# Fitting a nanobody to the loops of a DUF3221 protein

A site made of loops poses a mixed chemical problem. Here, acidic side chains and an arginine lie among hydrophobic residues and polar backbone, so a binder must cover greasy surface without leaving buried polar groups short of partners. The target is the DUF3221 domain-containing protein from Jeotgalibaca porci, and the binder is a nanobody. Every structure and outcome below is computed, and none is measured.

Target sequence: MKKRLFILTLGVFFLTACANTTNDTSSEIAEGNILYTGTVAELNEESILMEGLEPVDADVAVIEEVVLLTAPLAELEVGDTLEVILVENAPMTRSLPPQIPGNSIVEVRIPSN

Starting nanobody: EVQLVESGGGLVQPGGSLRLSCAASGFTFSKYNMSWVRQAPGKGLEWIGRIYVSGSTYYNPSLKSLVTISRDNSKNTLYLQMNSLRAEDTATYYCARVAGGNYPDDDGGGDAFSYWGQGTTVTVSS

This is the structural model for those sequences.
Amino acid sequence: MKKRLFILTLGVFFLTACANTTNDTSSEIAEGNILYTGTVAELNEESILMEGLEPVDADVAVIEEVVLLTAPLAELEVGDTLEVILVENAPMTRSLPPQIPGNSIVEVRIPSN
Amino acid sequence: EVQLVESGGGLVQPGGSLRLSCAASGFTFSKYNMSWVRQAPGKGLEWIGRIYVSGSTYYNPSLKSLVTISRDNSKNTLYLQMNSLRAEDTATYYCARVAGGNYPDDDGGGDAFSYWGQGTTVTVSS
């Protein structure tokens, strides 16, 4: 009797591991927001320099080297790939590299596998 | 190597029209927003407008009635159509690749540019 219950708990662990990949992409992109990916070039206390931002499934332009005016995640390292969610038509400074103000950055996250 | 080469400038009479071209090479033209800017003799840069990858346009309000920006992604070419030209439109005209992004709704601020061309000169004779 007790040994059959042990097999059922093994199946629950497997299902929990599989649920992670689908939620990160489709459910978190609010109407009008744009998902980008890019590589971290430099980390500062209150900013992140990106090598560029490529749009994902959106008909918007590539963003070249750019500064995100937001504090980096604690686990972030130079060379990491980030997902960056910006508001539609996010304003930028006219500097080179341009800077994106924090209030135009909806989310910065490390992509799941 | 990224290159932007403007052409089509020259001498034109007041009230005339002119179409400028910008040939792009060395990058995937269709993935970038593009702008036109001009510089009159002895003056600073004046932003004319931007065209998005979608083909949508946004203009300096003071020039909106005089200019039309278009692009042909199959030819890697940006265009500026100018009509009803005046002596004050005498300038060197540059095409420029937008570094990314957009600007606030406050007008006339222009864009950050990663590359621009050598320019083509338009002279509107009195």

Numbering runs sequentially along each chain and follows no antibody scheme. All replacements are in the nanobody's binding loops, CDR1 to CDR3. Each mutant is compared with the parent, the best design so far, which changes only when a mutant beats it.

## Gly100 to Met

Gly100 in CDR3 grazes target Val62, Ile63 and Met92. What does methionine do here?

Result: The replacement is predicted to be deleterious, and no reliable pose emerges. The loop may need glycine's small size or backbone freedom.

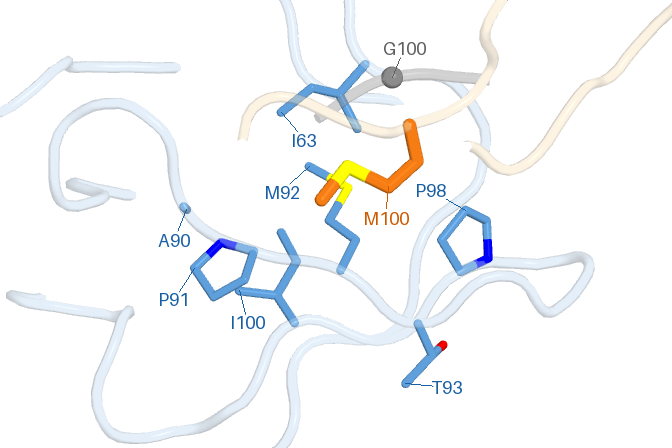
Gly100 to Met overlaid on the parent's pose near target Ile63 and Met92, with the old residue gray, the new one orange and the target blue. In every panel, a dashed line is a polar contact in that particular model; the text goes by what most predictions agree on, which may be fewer bonds.

## Lys31 to Glu and Ala112 to Gly

Lys31 in CDR1 rests on target Val62, their backbones hydrogen-bonded, while Ala112 in CDR3 meets target Arg94 and Leu96. What follows from reversing the charge and removing the methyl group?

Result: The mutant comes out behind in the prediction. Its placement is uncertain, and neither replacement can be singled out.

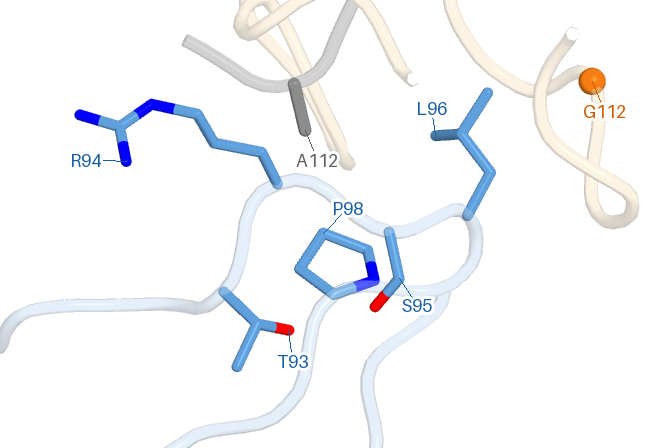
Ala112 to Gly overlaid on the parent's pose, beside target Arg94 and Leu96.

## Asn33 to Leu and Asp111 to Glu

Asn33 in CDR1 sits against target Ala61, and Asp111 in CDR3 skims target Arg94. How do a hydrophobic side chain and a longer acid fare?

Result: Together they are predicted to be deleterious. There is no dependable pose to show why.

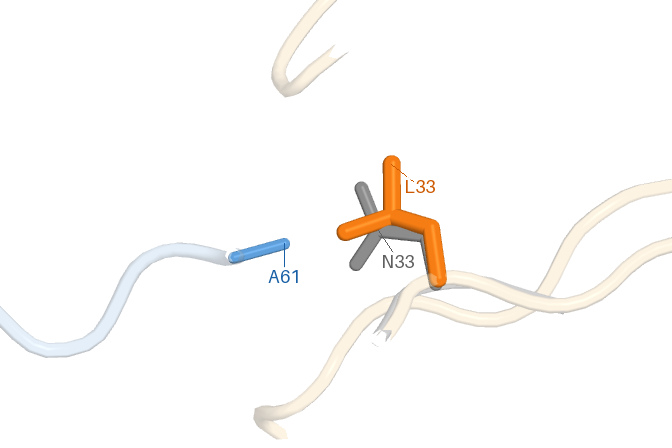
Asn33 to Leu overlaid on the parent's pose, beside target Ala61.

## Ala99 to Arg

Ala99 in CDR3 bonds backbone to backbone with target Glu64 and touches target Pro98. Does a long, positive side chain suit this position?

Result: Arginine comes out ahead in the prediction and joins the parent. It keeps the backbone bond and lies against target Leu96. The pose shifts, giving binder Lys31 a salt bridge to target Glu54 and easing binder Ala112 off target Arg94. The gain may owe as much to this repositioning as to arginine's own contacts.

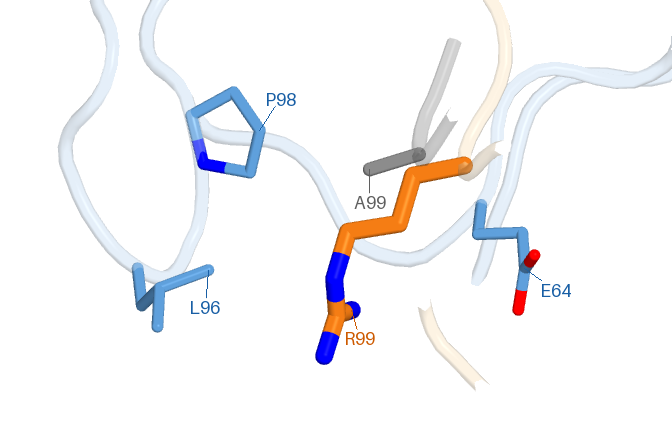
Ala99 to Arg with target Glu64, Leu96 and Pro98.

## Gly101 to Leu

Gly101 in CDR3 makes faint contact with target Ile63 and Met92. How does leucine fare beside these hydrophobic neighbors?

Result: It is predicted to be strongly deleterious, with no convincing pose. A branched side chain may crowd the loop or alter its bend.

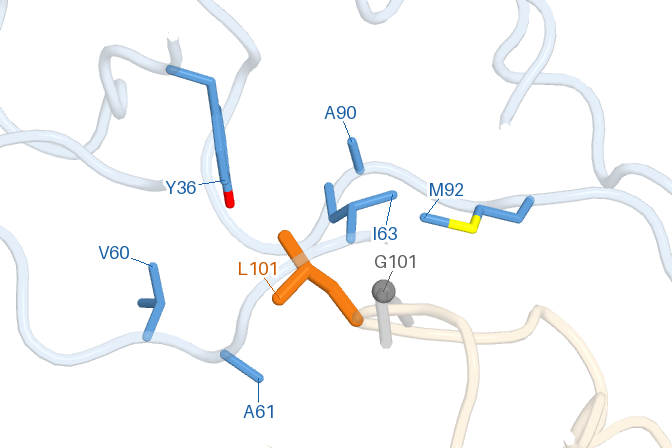
Gly101 to Leu among target Val60, Ala61, Ile63 and Met92.

## Ser54 to Gly and Pro104 to Tyr

Ser54 in CDR2 brushes target Asp59, and Pro104 in CDR3 leans on target Pro91. What happens when the first shrinks and the second turns aromatic?

Result: The pair is predicted to be beneficial, and both replacements are carried forward. Gly54 stays marginal, while Tyr104 spreads across target Pro91, Met92 and Thr93. Binder Asn102 loses a hydrogen bond to the backbone of target Asn89. The ring's broader coverage is a plausible cause of the gain, though neither replacement is tested alone.

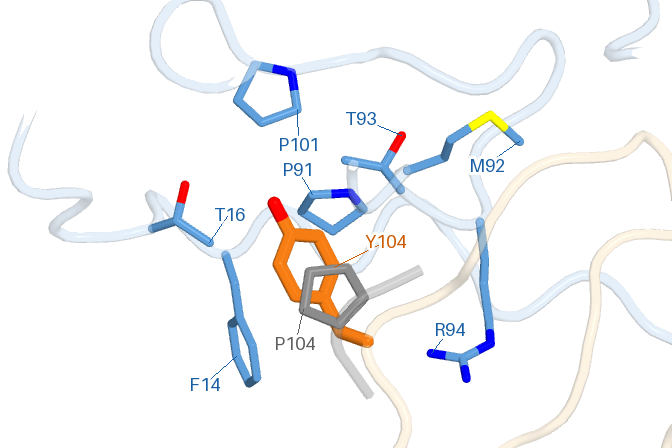
Pro104 to Tyr near target Pro91, Met92 and Thr93, with the old binder overlaid on the new pose.

## Val53 to Leu and Tyr103 to Trp

Val53 in CDR2 covers target Asp59, Val60 and Ala61, and Tyr103 in CDR3 lies along target Met92, Thr93 and Arg94. What does enlarging both do?

Result: The prediction puts this mutant behind. Trp103 adds target Pro98, but Leu53 gives up target Asp59, and binder Arg50 now sits near target Arg94. Lost packing and repulsion between the arginines could outweigh the added contact.

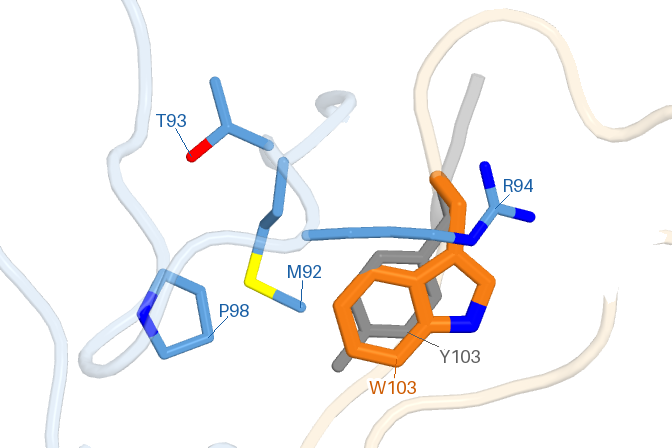
Tyr103 to Trp with target Met92, Thr93, Arg94 and Pro98.

## Tyr32 to His and Tyr104 to Trp

Tyr32 in CDR1 presses on target Val62 and Glu64, while Tyr104 spans target Pro91 through Thr93. Can other rings do these jobs?

Result: The combination is predicted to be strongly deleterious. His32 keeps the same neighbors. Trp104 touches target Pro91 and Pro101 and bonds backbone to backbone with target Met92, but no longer packs against that residue or Thr93. Ring shape may matter at either position.

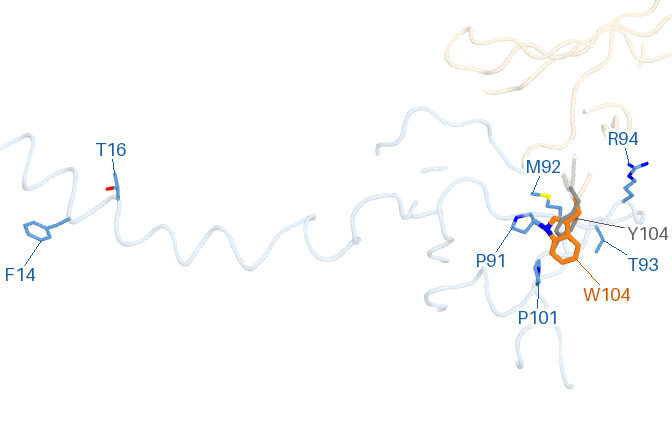
Tyr104 to Trp with target Pro91, Met92, Thr93 and Pro101.

## Gly101 to Leu in the updated parent

With Gly54 and Tyr104 now in the binder, Gly101 still just reaches target Ile63 and Met92. Does leucine behave differently in this setting?

Result: Again it comes out far behind in the prediction, without a trustworthy pose. The repeat suggests a local need for glycine's compactness or flexibility.

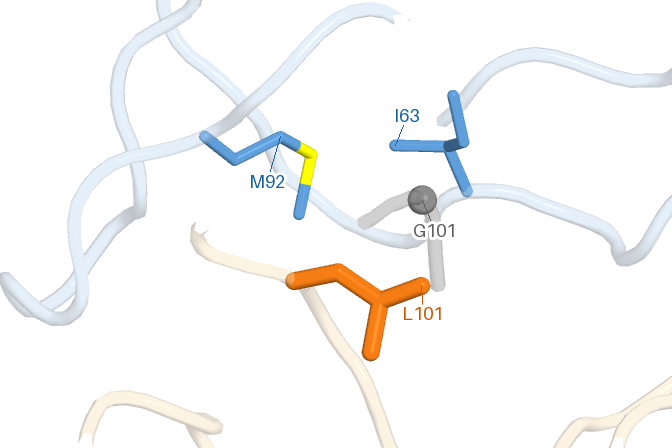
Gly101 to Leu overlaid on the parent's pose, near target Ile63 and Met92.

## Ser114 to Met

Ser114 in CDR3 hydrogen-bonds to target Glu64. What is the effect of exchanging its hydroxyl for a longer, nonpolar chain?

Result: Methionine is predicted to be strongly deleterious, and the binder's position becomes unclear. Its side chain cannot donate a hydrogen bond to the acid, which probably contributes, as may its bulk.

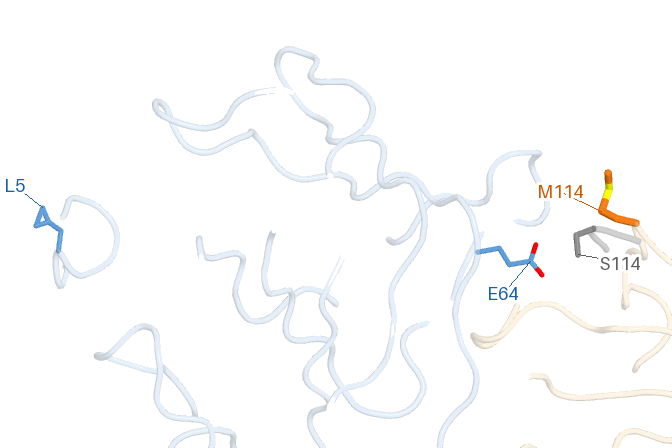
Ser114 to Met with target Leu5 and Glu64.

## Gly100 to Lys and Tyr103 to Trp

Gly100 lightly contacts target Val62, Ile63 and Met92, and Tyr103 covers target Met92 through Arg94. How do lysine and tryptophan work together?

Result: They fall far behind in the prediction and yield no reliable pose. Both positions have featured in earlier setbacks, so added bulk at either could be responsible.

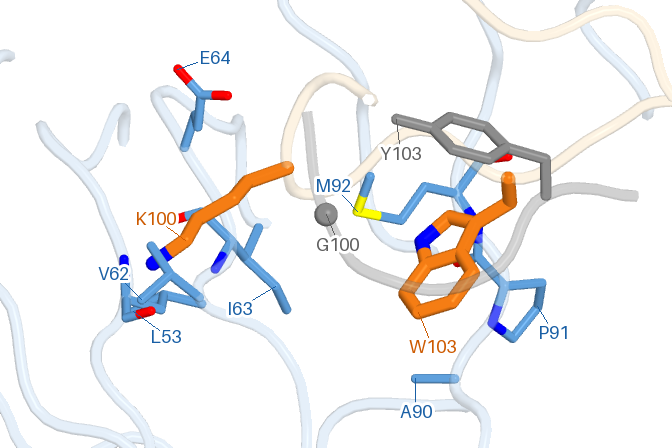
Gly100 to Lys and Tyr103 to Trp overlaid on the parent's pose, near target Val62, Ile63 and Met92.

## Tyr58 to Asn and Ala112 to Asn

Tyr58 in CDR2 has no consistent partner on the target, and Ala112 now only grazes target Arg94. What does an amide at each position bring?

Result: This mutant comes out ahead in the prediction and becomes the parent. Asn58 still lacks a partner, while Asn112 hydrogen-bonds to the backbone of target Ser95. That bond is the likeliest explanation, although Asn58 could help indirectly.

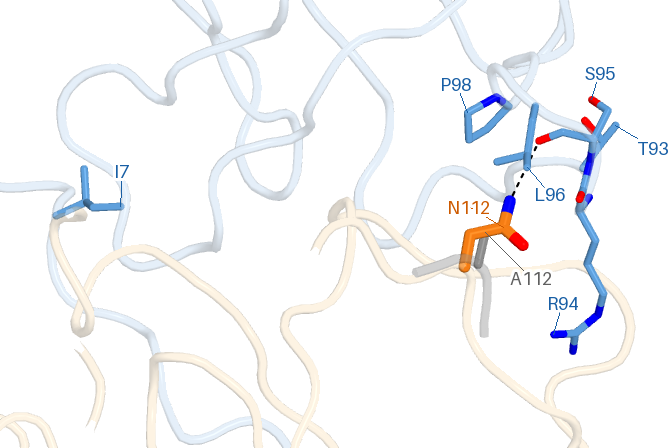
Ala112 to Asn with target Arg94, Ser95 and Leu96.

## Asn33 to Val and Val53 to Asn

Asn33 touches target Ala61, and Val53 covers target Asp59 through Ala61. Can the polar and hydrophobic side chains trade places?

Result: The swap is predicted to be strongly deleterious. Val33 hardly reaches target Ala61, and Asn53 loses target Asp59. Despite their similar sizes, each side chain appears to fit less snugly in the other's place.

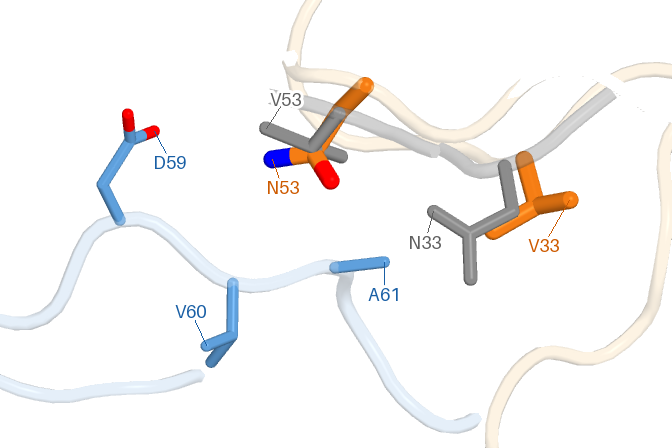
Asn33 to Val and Val53 to Asn with target Asp59, Val60 and Ala61.

## Tyr32 to Asn and Tyr103 to Val

Tyr32 rests on target Val62 and Glu64, and Tyr103 on target Met92 through Arg94. How do smaller side chains compare with the two rings?

Result: They come out far behind in the prediction, with no settled pose. Losing broad aromatic contact is a reasonable explanation, but each position's share is unknown.

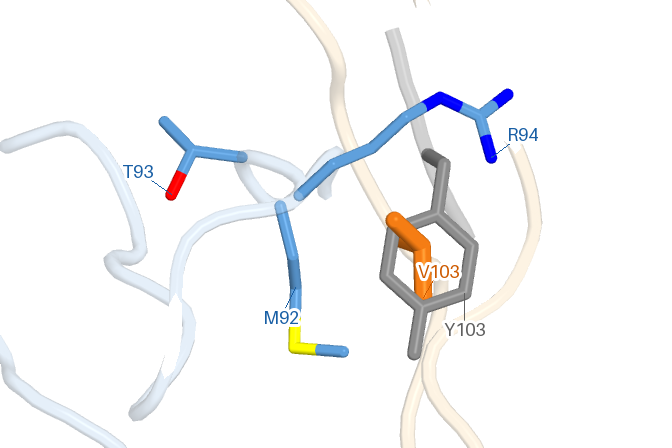
Tyr103 to Val overlaid on the parent's pose, beside target Met92, Thr93 and Arg94.

## Lys31 to Leu and Val98 to Thr

Lys31 pairs with target Glu54 and holds target Val62 through packing and a backbone bond, while Val98 in CDR3 skims target Glu64. What if the first loses its charge and the second gains a hydroxyl?

Result: The mutant lands far behind in the prediction. Leu31 keeps both neighbors but cannot form the salt bridge, and Thr98 remains peripheral. Binder Gly100 gains a backbone bond to target Val62, yet binder Arg99 loses its backbone bond to target Glu64 and its contact with target Leu96. The cost probably reflects both the missing charge pair and the disturbed CDR3.

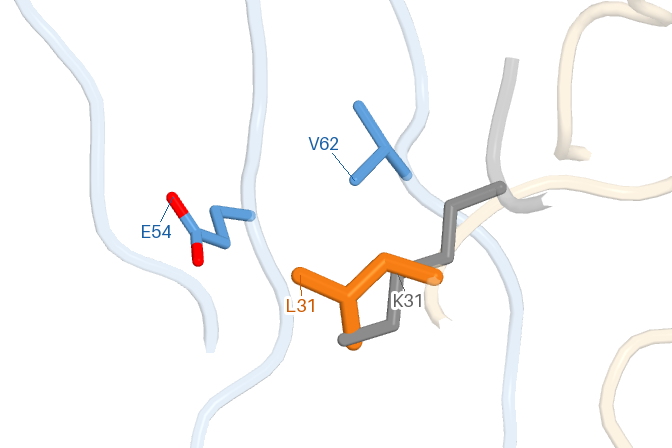
Lys31 to Leu with target Glu54 and Val62.

## Asn33 to Ile

Asn33 meets target Ala61, a small nonpolar residue. How does isoleucine suit that partner?

Result: On its own, this replacement is predicted to be strongly deleterious. Ile33 still touches target Ala61, so the contacts do not explain the loss. With leucine and valine also appearing in losing mutants, asparagine's polarity or shape may matter.

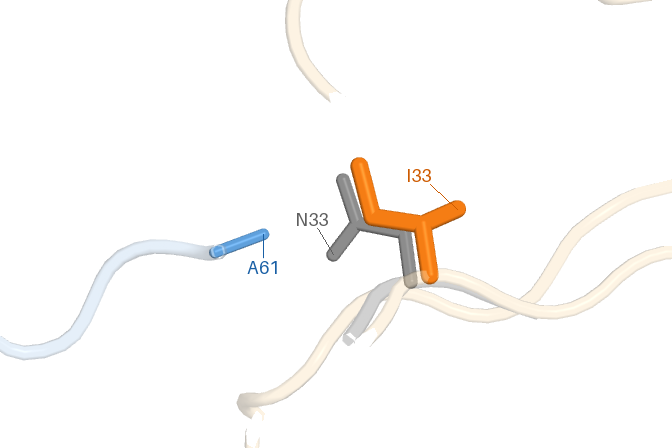
Asn33 to Ile beside target Ala61.

## Asn33 to Ile and Ser114 to His

Asn33 lies against target Ala61, and Ser114 donates a hydrogen bond to target Glu64. What happens when isoleucine is paired with histidine, another potential donor?

Result: The prediction leaves the pair far behind, its placement unresolved. Isoleucine alone could account for that, so histidine's effect remains unclear.

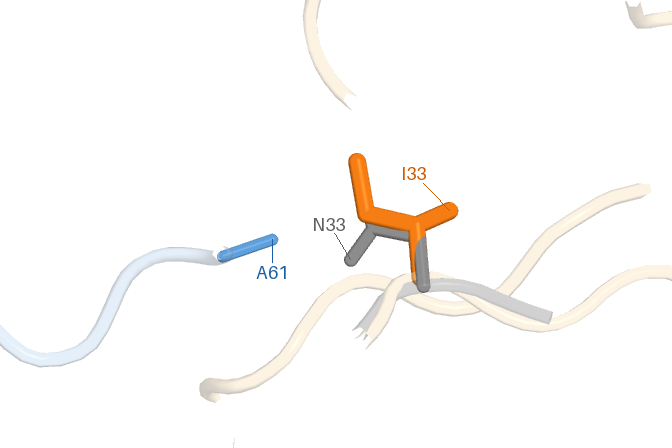
Asn33 to Ile in the double mutant, with target Ala61.

## Arg99 to Ala and Gly110 to Glu

Arg99 now covers target Glu64, Leu96 and Pro98 while keeping its backbone bond, and Gly110 in CDR3 has no regular partner. What comes of restoring alanine and adding an acid?

Result: This combination is predicted to be strongly deleterious. Ala99 retains its bond and packing with target Glu64 but loses target Leu96 and Pro98. Glu110 only brushes target Arg94, and binder Val53 slips off target Asp59. The outcome fits a role for arginine's long reach, though replacing glycine may also hurt.

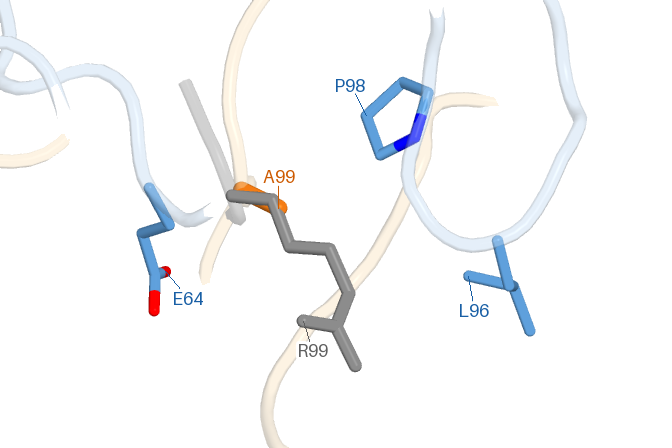
Arg99 to Ala with target Glu64, Leu96 and Pro98.

## Asp111 to Ile

Asp111 makes only glancing contact with target Arg94. What does a branched hydrophobic side chain do in its place?

Result: The replacement is predicted to be neutral, and the parent stays. Ile111 settles against target Arg94, Ser95 and Leu96, but the extra packing may be offset by losing a negative charge near the arginine.

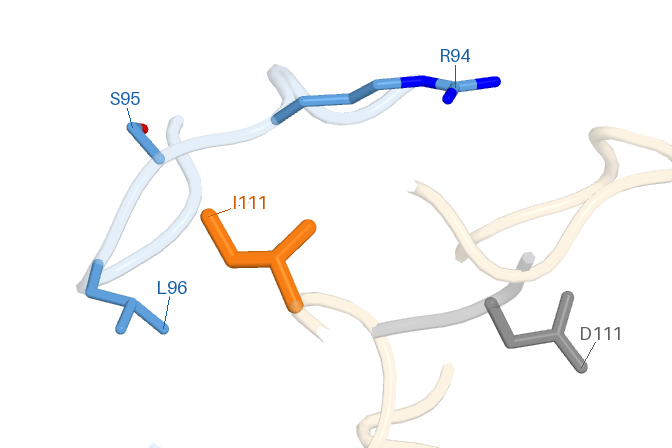
Asp111 to Ile with target Arg94, Ser95 and Leu96, the old binder overlaid on the new pose.

## The final design

The best design carries Ser54 to Gly, Tyr58 to Asn, Ala99 to Arg, Pro104 to Tyr and Ala112 to Asn. It comes out far ahead of the starting nanobody in the prediction, with moderate confidence in the modelled interface.

Final nanobody: EVQLVESGGGLVQPGGSLRLSCAASGFTFSKYNMSWVRQAPGKGLEWIGRIYVGGSTNYNPSLKSLVTISRDNSKNTLYLQMNSLRAEDTATYYCARVRGGNYYDDDGGGDNFSYWGQGTTVTVSS

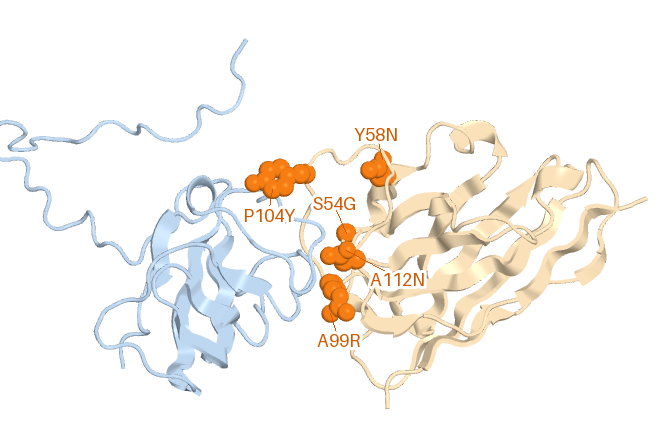
The final complex, with the target pale blue, the binder pale orange and the side chains that differ from the start as orange spheres.

## What this target wants from a binder

The predictions favor gripping two stretches of the target. Along target Glu54 to Glu64, they favor a positive Lys31 facing Glu54, an aromatic Tyr32 over Val62, and a polar Asn33 and compact Val53 around Ala61. Target Glu64 is a hub, met by the charge of binder Arg97, the backbone of Arg99 and the small hydroxyl side chain of Ser114.

Along target Asn89 to Pro98, the favored binder offers the long side chain of Arg99, a backbone bond from Asn102, tyrosine rings at 103 and 104, and an amide at 112 for the backbone of target Ser95. Of the replacements kept, only Ala99 to Arg is tested alone.

The predictions argue against bulk at binder Gly100 and Gly101, branched hydrophobic residues at 33 and methionine at 114. Mutants that replace the interface tyrosines also fall behind, though always with two replacements at once. Added contact is not enough by itself, as isoleucine at 111 shows.